# Designing an antibody Fv against a methyltransferase DNA-binding domain

The target was the methylated-DNA-[protein]-cysteine S-methyltransferase DNA binding domain-containing protein from Actinomycetota.

Target sequence: MTPEEYTEAVLRMVERIPSGRVMTYGAIADALADESGRNSARRVGTIMARHGGGVPWHRVVGAGGRLPPGHENEARRRLTAEGVPFRGDRVAPSAIN

Starting Fv, numbered sequentially along each chain: VH: EVQLVESGAEVKKPGSSVKVSCKASGDNFEDLLLSWVRQAPGQGLEWMGGIIIFENETNYAQKFQGRVTITADESTSTAYMELSSLRSEDTAVYYCARLELIGYAGPDGGAYLDVWGQGTTVTVSS VL: QSALTQPASVSGSLGQSVTISCTGSSSNIGRYGFVSWYQQHPGKAPNLMIYDTNRASGVSNRFSGSKSGNTASLTISGLQAEDEADYYCSSLAGPIELVFGGGTKLTVL

Predicted complex (target, then binder):
């Protein structure tokens, strides 16, 4: 899988995250690991940071439901509007899958 | 646990080139984003350029366009910064640093440099 | 012509607080909203202290970051002798392009 194909696969997976649900960077990396031969939450994070503006980026969170640094307010606004529950400043575990 | 180790100090003549290395360890090299930052004696920090290794994409500060080249060698986990047509004003300490991007940023993103090399002193004198 | 403006120096007494400002424009701090802060002791590489409003790993809670509009601020409380250093702010100016402030020398009296 080329770097370009991997980028597209990440973005396509994010596009398919349902409203009201989230995935972690690690879960996206895990889902692509067998096909790509790579498992890197960091690479997923970089792809999201550079190319994620056209996909539901607010549905991608860090471990434990941590919102994207620097975008916490906007992500929380969008997720709350989608009915995503929170525990403090993190997405509740029930929404992560 | 990412560590960045730079090459040793260099003394160069005006008009020559210098190539500073930055060897990375403690992470998958392909996944790193690296920046080069210099600091002339008694001066502030100046961003020169950076590389996204797995995309092989470089970006350079306008001041250095045409003089700086940043490359990476995955087989040795080493990045390089080459500065050509050296002048006395290029005397500085040259740092490599790991760039972290916010998980999503789009046009409104964030970035920071969390791991720094020890610096390479380059002296340009005749 | 610097994209980010910092005072050249600030000073404070042991145990007091100081605030270092970093002012940009709508094309950097006002647009990206994300500022990082670095501490540099003489002869040493810079160290990340603050990214946005978060402390880097191992950084004392005496250091805090805040922002409003085109200005970010680093506040250091309970000043100690080892806080005497140069401090730099940084912001994005493009996709992976950073700019730095001119630096602020903190003197602890």
């Amino acid at each position: 899988m080329t770097p370009e194909e991997y980028t597209e696969a990440v973005l396509r997976m994010v596009e398919r995250i349902p409203s009201g649900r989230v995935m972690t960077y690690g879960a996206i990396a895990d889902a692509l690991a067998d096909e790509s031969g790579r498992n890197s939450a960091r690479r997923v994070g970089t792809i999201m940071a550079r190319h994620g503006g056209g996909v539901p980026w607010h549905r991608v969170v860090g471990a434990g439901g941590r919102l994207p640094p620097g975008h916490e307010n906007e992500a929380r606004r969008r997720l709350t509007a989608e009915g995503v529950p929170f525990r403090g400043d993190r997405v509740a575990p029930s929404a992560i899958n | 646990e990412v560590q960045l180790v730079e090459s040793g100090a260099e003394v160069k003549k005006p008009g020559s080139s210098v190539k500073v290395s930055c060897k990375a360890s403690g992470d998958n090299f392909e996944d790193l984003l690296l920046s080069w930052v210099r600091q002339a004696p008694g001066q502030g920090l100046e961003w020169m350029g950076g590389i996204i290794i797995f995309e092989n994409e470089t970006n350079y500060a306008q001041k250095f366009q045409g003089r700086v080249t940043i490359t990476a060698d995955e087989s040795t986990s080493t990045a390089y910064m080459e500065l050509s047509s050296l002048r006395s004003e290029d005397t500085a300490v040259y740092y490599c640093a790991r760039l972290e991007l916010i998980g999503y940023a789009g046009p409104d993103g964030g970035a920071y440099l969390d791991v720094w090399g020890q610096g390479t002193t380059v002296t340009v004198s005749s | 012509q610097s994209a980010l403006t910092q005072p050249a120096s600030v000073s404070g007494s042991l145990g007091q607080s100081v605030t270092i400002s970093c002012t940009g424009s709508s094309s950097n701090i006002g647009r990206y909203g994300f500022v990082s802060w670095y501490q540099q002791h003489p002869g040493k590489a810079p160290n990340l202290m603050i990214y946005d409003t978060n402390r880097a790993s191992g950084v004392s809670n005496r250091f805090s970051g805040s922002k409003s509009g085109n200005t970010a601020s680093l506040t250091i409380s309970g000043l100690q002798a080892e806080d005497e250093a140069d401090y730099y702010c940084s912001s994005l100016a493009g996709p992976i392009e950073l700019v730095f402030g001119g630096g602020t020398k903190l003197t602890v009296l």

Every structure and binding outcome here was predicted by computer, and none was measured.

## The charged contacts and heavy CDR3

The first candidate changed heavy aspartate 31 to isoleucine, glutamate 100 to alanine, tyrosine 104 to leucine and glycine 109 to alanine. Asp31 and Glu100 had formed salt bridges with target Arg43 and Arg42, respectively. Tyr104 had rested against target Met48, Gly52 and Trp57, while Gly109 had grazed target His71. The candidate ranked far lower than the starting design and had no reliable pose. Lost charge pairing was a plausible cause, though no single mutation could be blamed.

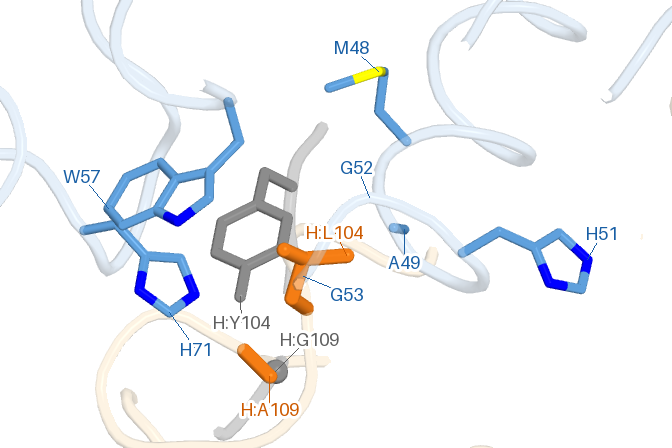
Heavy tyrosine 104 to leucine and glycine 109 to alanine are overlaid on the earlier pose, old side chains gray and new ones orange, with target residues including Met48, Trp57 and His71 in blue. These views use one predicted model apiece and draw its polar contacts as dashes; the text follows the consensus of the predictions, so the two can differ.

The next candidate changed heavy glutamate 30 to glutamine, glutamate 55 to lysine, arginine 98 to glutamate and glycine 103 to isoleucine. Glu30 had paired with target Arg38 and Arg43, and Glu55 with target Arg50. Arg98 had sat near target Arg42, and Gly103 had brushed target Met48 and Ala49. This combination scored far below the start. It could not be placed with confidence, perhaps because it removed acids and brought a lysine toward an arginine-rich surface.

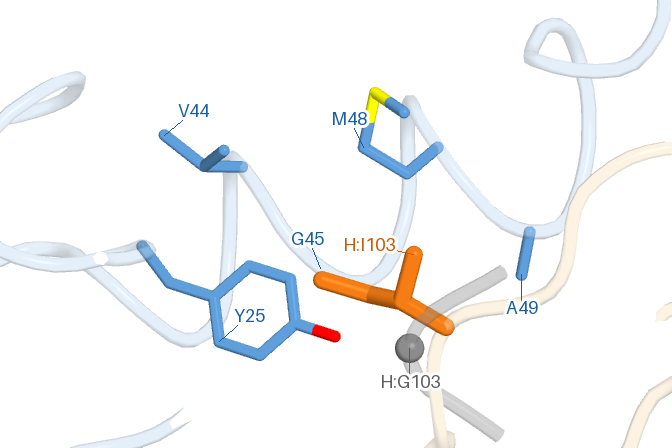
Heavy glycine 103 to isoleucine is shown beside target Tyr25, Met48 and Ala49.

Another candidate changed heavy glutamate 55 to tyrosine, glycine 103 to isoleucine, tyrosine 104 to histidine and aspartate 108 to lysine. Besides the contacts already described, Glu55 had hydrogen-bonded to target His51, and Asp108 had made a backbone hydrogen bond with target His71. The candidate ranked higher and became the current lead.

Heavy Tyr55 now lay against target Pro3 and hydrogen-bonded to Thr7, while heavy Phe54 traded target Thr46 and Ile47 for Pro3 and Tyr6. Heavy Ile103 nestled among target Tyr25, Met48, Trp57 and Pro68, with a backbone hydrogen bond to His71. Heavy His104 and Lys108 made only glancing contact. Ile103 seemed to take over the hydrophobic patch from Tyr104, but the gain belonged to the whole set.

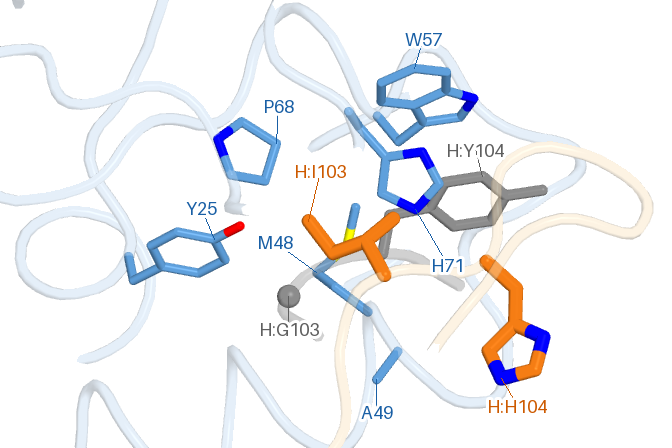
Heavy tyrosine 104 to histidine and glycine 103 to isoleucine appear near target Met48, Trp57 and His71, with the old binder overlaid on the new pose.

## Heavy CDR2 and the base of CDR3

Heavy tyrosine 55 to serine removed the side chain that had reached target Pro3 and Thr7. It was predicted to be very damaging. No dependable pose emerged; serine was probably too short to supply either tyrosine's contacts or the earlier glutamate's salt bridge.

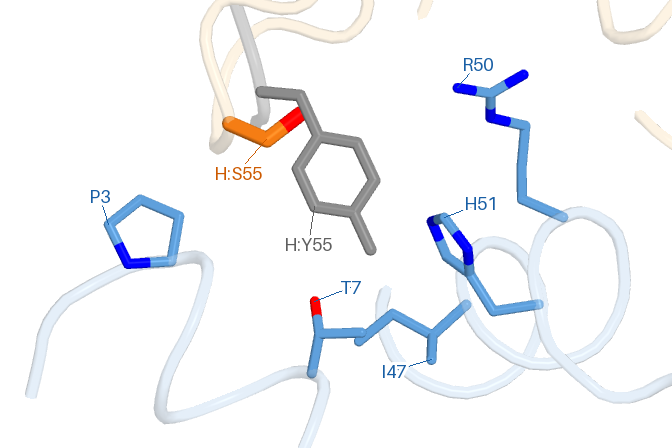
Heavy tyrosine 55 to serine is shown with target Pro3, Thr7 and His51.

Heavy leucine 101 to isoleucine reshaped a side chain lying against target Ala49 and Arg50. The candidate scored far below the current lead, and its placement was uncertain. Since these residues are equal in size, the position of the branch probably mattered.

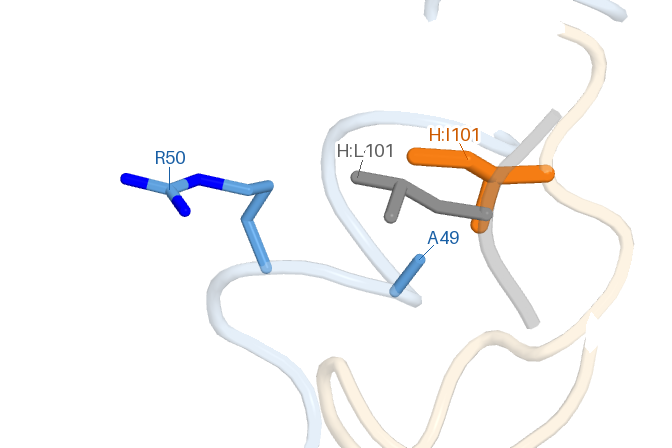
Heavy leucine 101 to isoleucine appears beside target Ala49 and Arg50.

Heavy glutamate 100 to tyrosine replaced a salt-bridge partner of target Arg42 with an aromatic ring. This was expected to hurt binding greatly. The model found no convincing pose, suggesting that a ring, although able to stack on arginine, could not stand in for the charge.

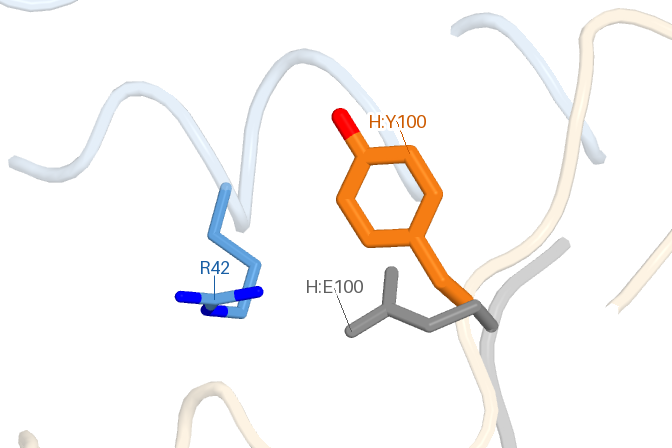
Heavy glutamate 100 to tyrosine is shown with target Arg42.

One candidate combined heavy phenylalanine 54 to aspartate, tyrosine 55 to histidine and histidine 104 to asparagine with light aspartate 52 to leucine. Heavy Phe54 had contacted target Pro3, Tyr6 and Arg43, alongside heavy Tyr55 at target Pro3 and Thr7. Heavy His104 had skimmed target Ala49 and His71, and light Asp52 had grazed target Gly70. By the score, the candidate was far inferior. Its pose was unresolved, but disrupting the neighbouring rings of heavy CDR2 plausibly contributed.

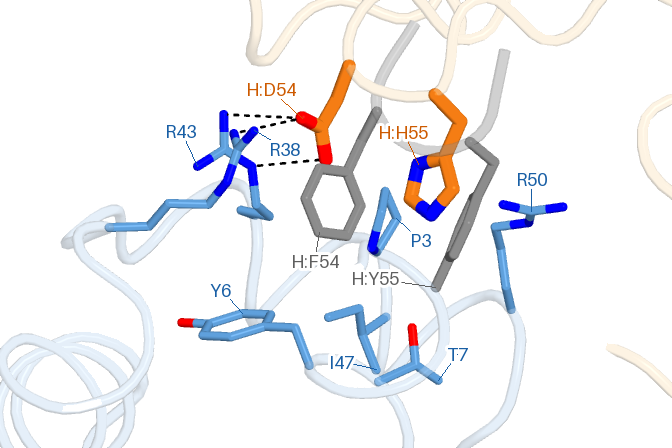
Heavy phenylalanine 54 to aspartate and tyrosine 55 to histidine appear near target Pro3, Tyr6, Thr7 and Arg43.

Heavy leucine 101 to tyrosine enlarged the residue next to target Ala49 and Arg50. It ranked far lower, with no trustworthy pose. The rigid ring may have been a poor fit for a space that suited leucine.

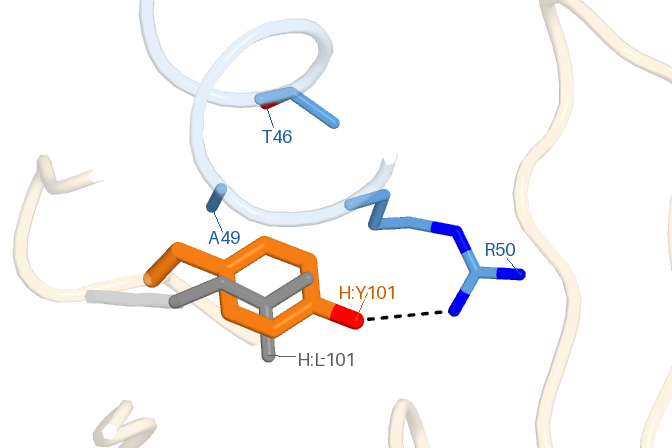
Heavy leucine 101 to tyrosine is shown with target Thr46, Ala49 and Arg50.

## Heavy position 33 and the tip of CDR3

Heavy leucine 33 to alanine shortened a CDR1 side chain that had leaned on target Thr46. The mutation was predicted to be highly advantageous and was carried into the current lead. Ala33 itself kept no stable target contact. Elsewhere, heavy Phe54 regained target Ile47, heavy Tyr55 reached target His51, and heavy His104 formed a backbone-to-backbone hydrogen bond with target Ala49, which heavy Leu101 released. Removing bulk may have let the neighbouring loops settle more favorably.

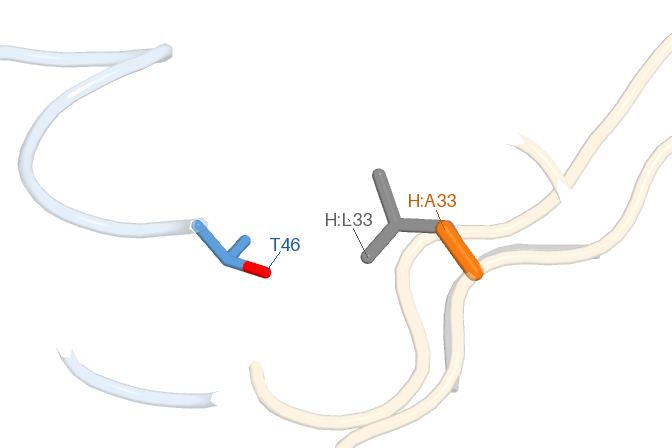
Heavy leucine 33 to alanine appears beside target Thr46.

Heavy isoleucine 103 to alanine trimmed a residue that by then touched target Met48, Ala49, Trp57 and Pro68. It scored below the current lead. Ala103 contacted target Tyr25 and Met48 and kept the backbone hydrogen bond to His71, but no longer reached Trp57 or Pro68. Heavy His104 also lost its bond to target Ala49. A methyl group probably covered too little of the hydrophobic patch.

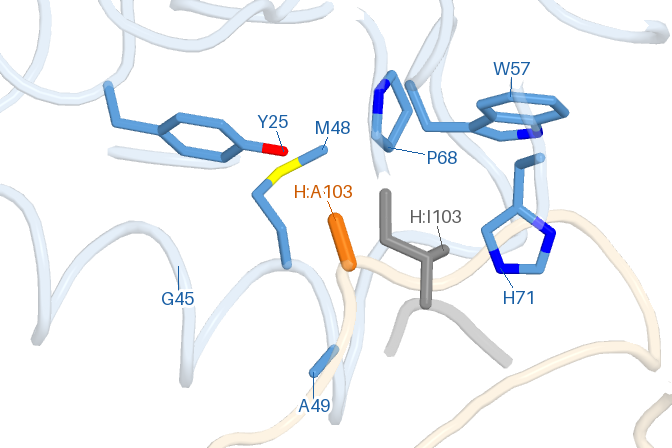
Heavy isoleucine 103 to alanine is shown among target Tyr25, Met48, Trp57 and Pro68.

The following candidate changed heavy alanine 33 to proline, tyrosine 55 to glutamate, isoleucine 103 to leucine and proline 107 to glycine. Ala33 and Pro107 had lacked persistent contacts, Tyr55 had met target Pro3, Thr7 and His51, and Ile103 had covered the hydrophobic patch. The set ranked about level with the current lead and was not adopted. Glu55 restored the salt bridge to target Arg50 and the hydrogen bond to His51, while Leu103 contacted target Ala49, Gly52, Trp57 and His71. These looked like workable alternatives, although gains and losses could have cancelled.

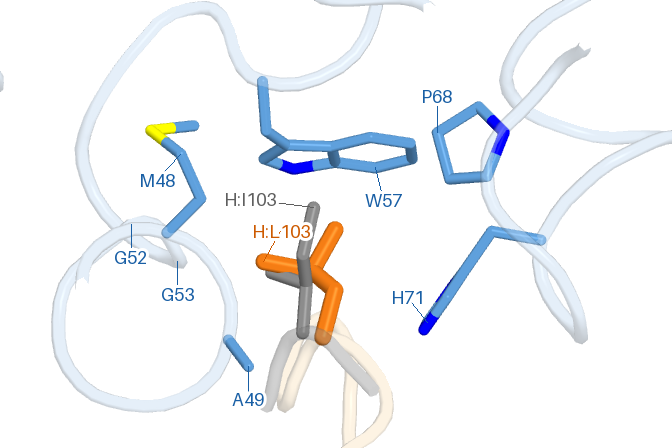
Heavy isoleucine 103 to leucine appears with target Ala49, Gly52, Trp57 and His71.

## The target's arginines and its His71 loop

Heavy leucine 101 to arginine put a positive charge where leucine had lain along target Arg50. A large loss of binding was predicted. No pose was reliable, but repulsion may have added to the shape preference suggested by isoleucine and tyrosine.

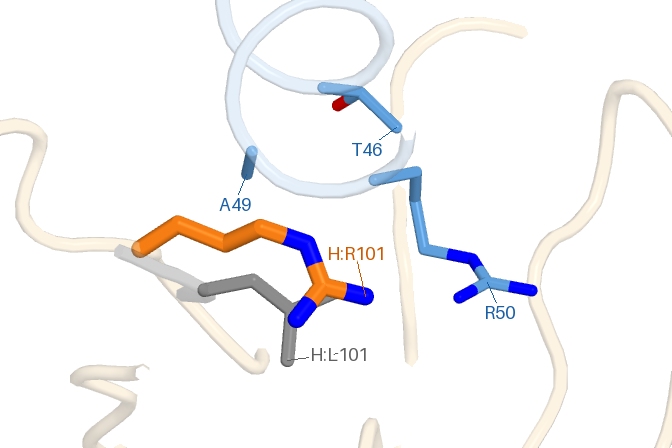
Heavy leucine 101 to arginine is overlaid on the earlier pose near target Thr46, Ala49 and Arg50.

Heavy glutamate 100 to isoleucine exchanged the acid paired with target Arg42 for a hydrocarbon. The candidate was far inferior by the score. Ile100 only brushed that arginine, and heavy Phe54 lost target Ile47. As with alanine and tyrosine here, the missing salt bridge was a likely cause.

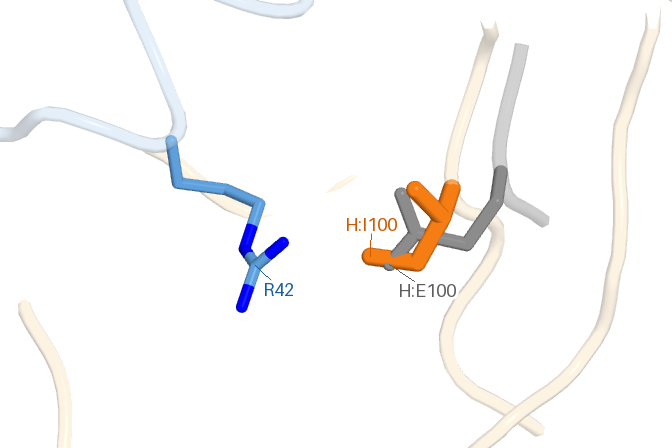
Heavy glutamate 100 to isoleucine is shown beside target Arg42.

Next came heavy tyrosine 55 to histidine, arginine 98 to glutamine, glutamate 100 to aspartate and isoleucine 103 to valine. Arg98 and Glu100 had both contacted target Arg42, while Tyr55 and Ile103 had occupied the patches around target Pro3 and Trp57. The candidate ranked far lower. Asp100 preserved the salt bridge and His55 the hydrogen bond to target Thr7. However, His55 lost target Pro3 and His51, Val103 lost target Ala49 and Pro68, and Gln98 scarcely reached target Arg42. The smaller side chains together probably left a looser interface.

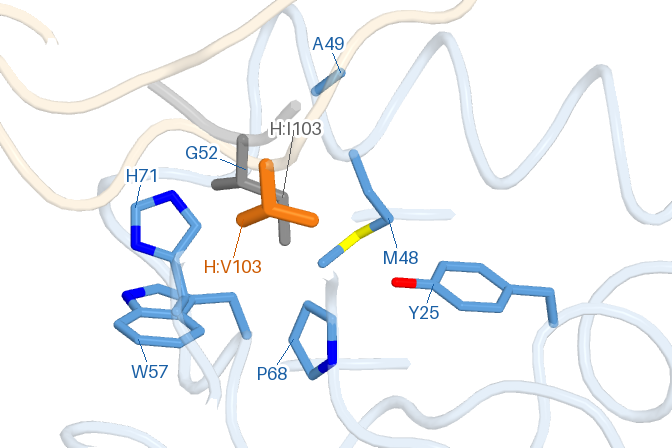
Heavy isoleucine 103 to valine appears among target Met48, Ala49, Trp57 and Pro68.

Heavy lysine 108 to glutamine altered a residue that by then lay against target Gly70 and His71 and hydrogen-bonded to the Gly70 backbone. It was predicted to be tolerated, scoring about the same, and the current lead was retained. Gln108 touched those residues only lightly, and heavy Ile103 lost target Pro68, so these contacts apparently contributed little.

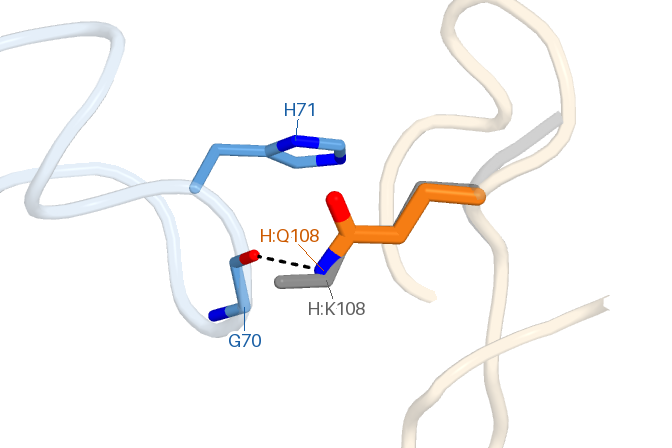
Heavy lysine 108 to glutamine is shown with target Gly70 and His71.

A further candidate joined heavy aspartate 27 to tyrosine, aspartate 31 to serine and leucine 101 to isoleucine with light isoleucine 96 to methionine. The aspartates had paired with target Arg42 and Arg43, respectively, and both aliphatic residues had contacted target Arg50. It scored far below the current lead and could not be reliably positioned. Heavy Ile101 had already been damaging alone in an earlier lead, so the cost of removing the acids remained uncertain.

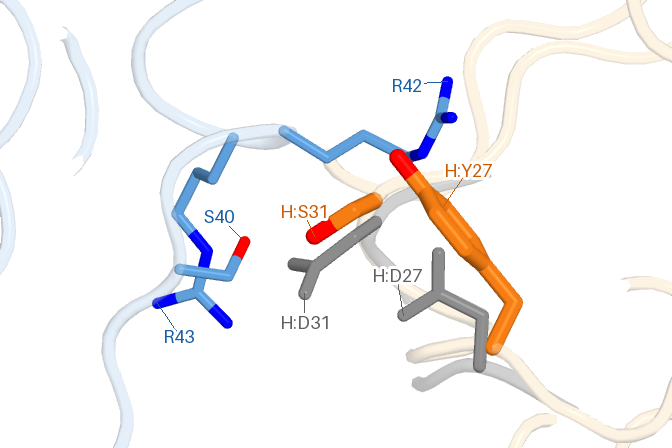
Heavy aspartate 31 to serine and aspartate 27 to tyrosine are overlaid on the earlier pose near target Ser40, Arg42 and Arg43.

## The whole interface

The best design ranked far higher than the start. It carried heavy leucine 33 to alanine, glutamate 55 to tyrosine, glycine 103 to isoleucine, tyrosine 104 to histidine and aspartate 108 to lysine, with the light chain unchanged.

Final sequence: VH: EVQLVESGAEVKKPGSSVKVSCKASGDNFEDLALSWVRQAPGQGLEWMGGIIIFYNETNYAQKFQGRVTITADESTSTAYMELSSLRSEDTAVYYCARLELIIHAGPKGGAYLDVWGQGTTVTVSS VL: QSALTQPASVSGSLGQSVTISCTGSSSNIGRYGFVSWYQQHPGKAPNLMIYDTNRASGVSNRFSGSKSGNTASLTISGLQAEDEADYYCSSLAGPIELVFGGGTKLTVL

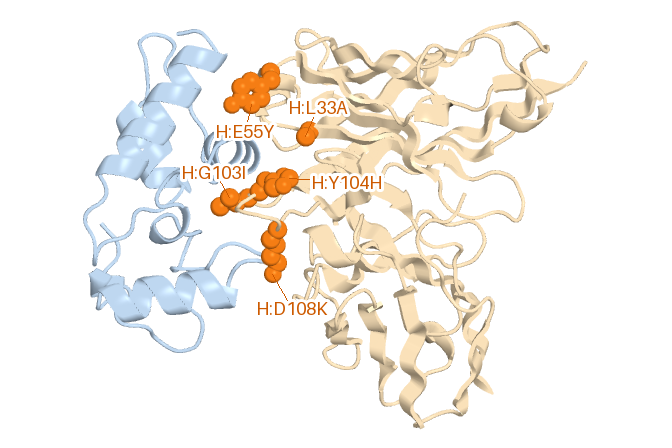
The final complex is shown with the target pale blue, the binder pale orange and the mutated side chains as orange spheres.

The predictions favored acids facing the target's arginines: heavy Asp27 and Glu100 at target Arg42, heavy Glu30 and Asp31 at target Arg43, and heavy Glu57 at target Arg50. Only Glu100 was tested alone. They also favored leucine specifically at heavy 101 and a large aliphatic residue at heavy 103, against the patch around target Trp57.

Heavy Phe54 and Tyr55 suited the modelled surface near target Pro3, though glutamate at heavy 55 was tolerated in combination. Alanine was strongly preferred to leucine at heavy 33, while heavy 108 accepted lysine or glutamine. The predictions argued against neutralizing heavy Glu100, reshaping heavy Leu101, or placing very small side chains at heavy 55 and 103.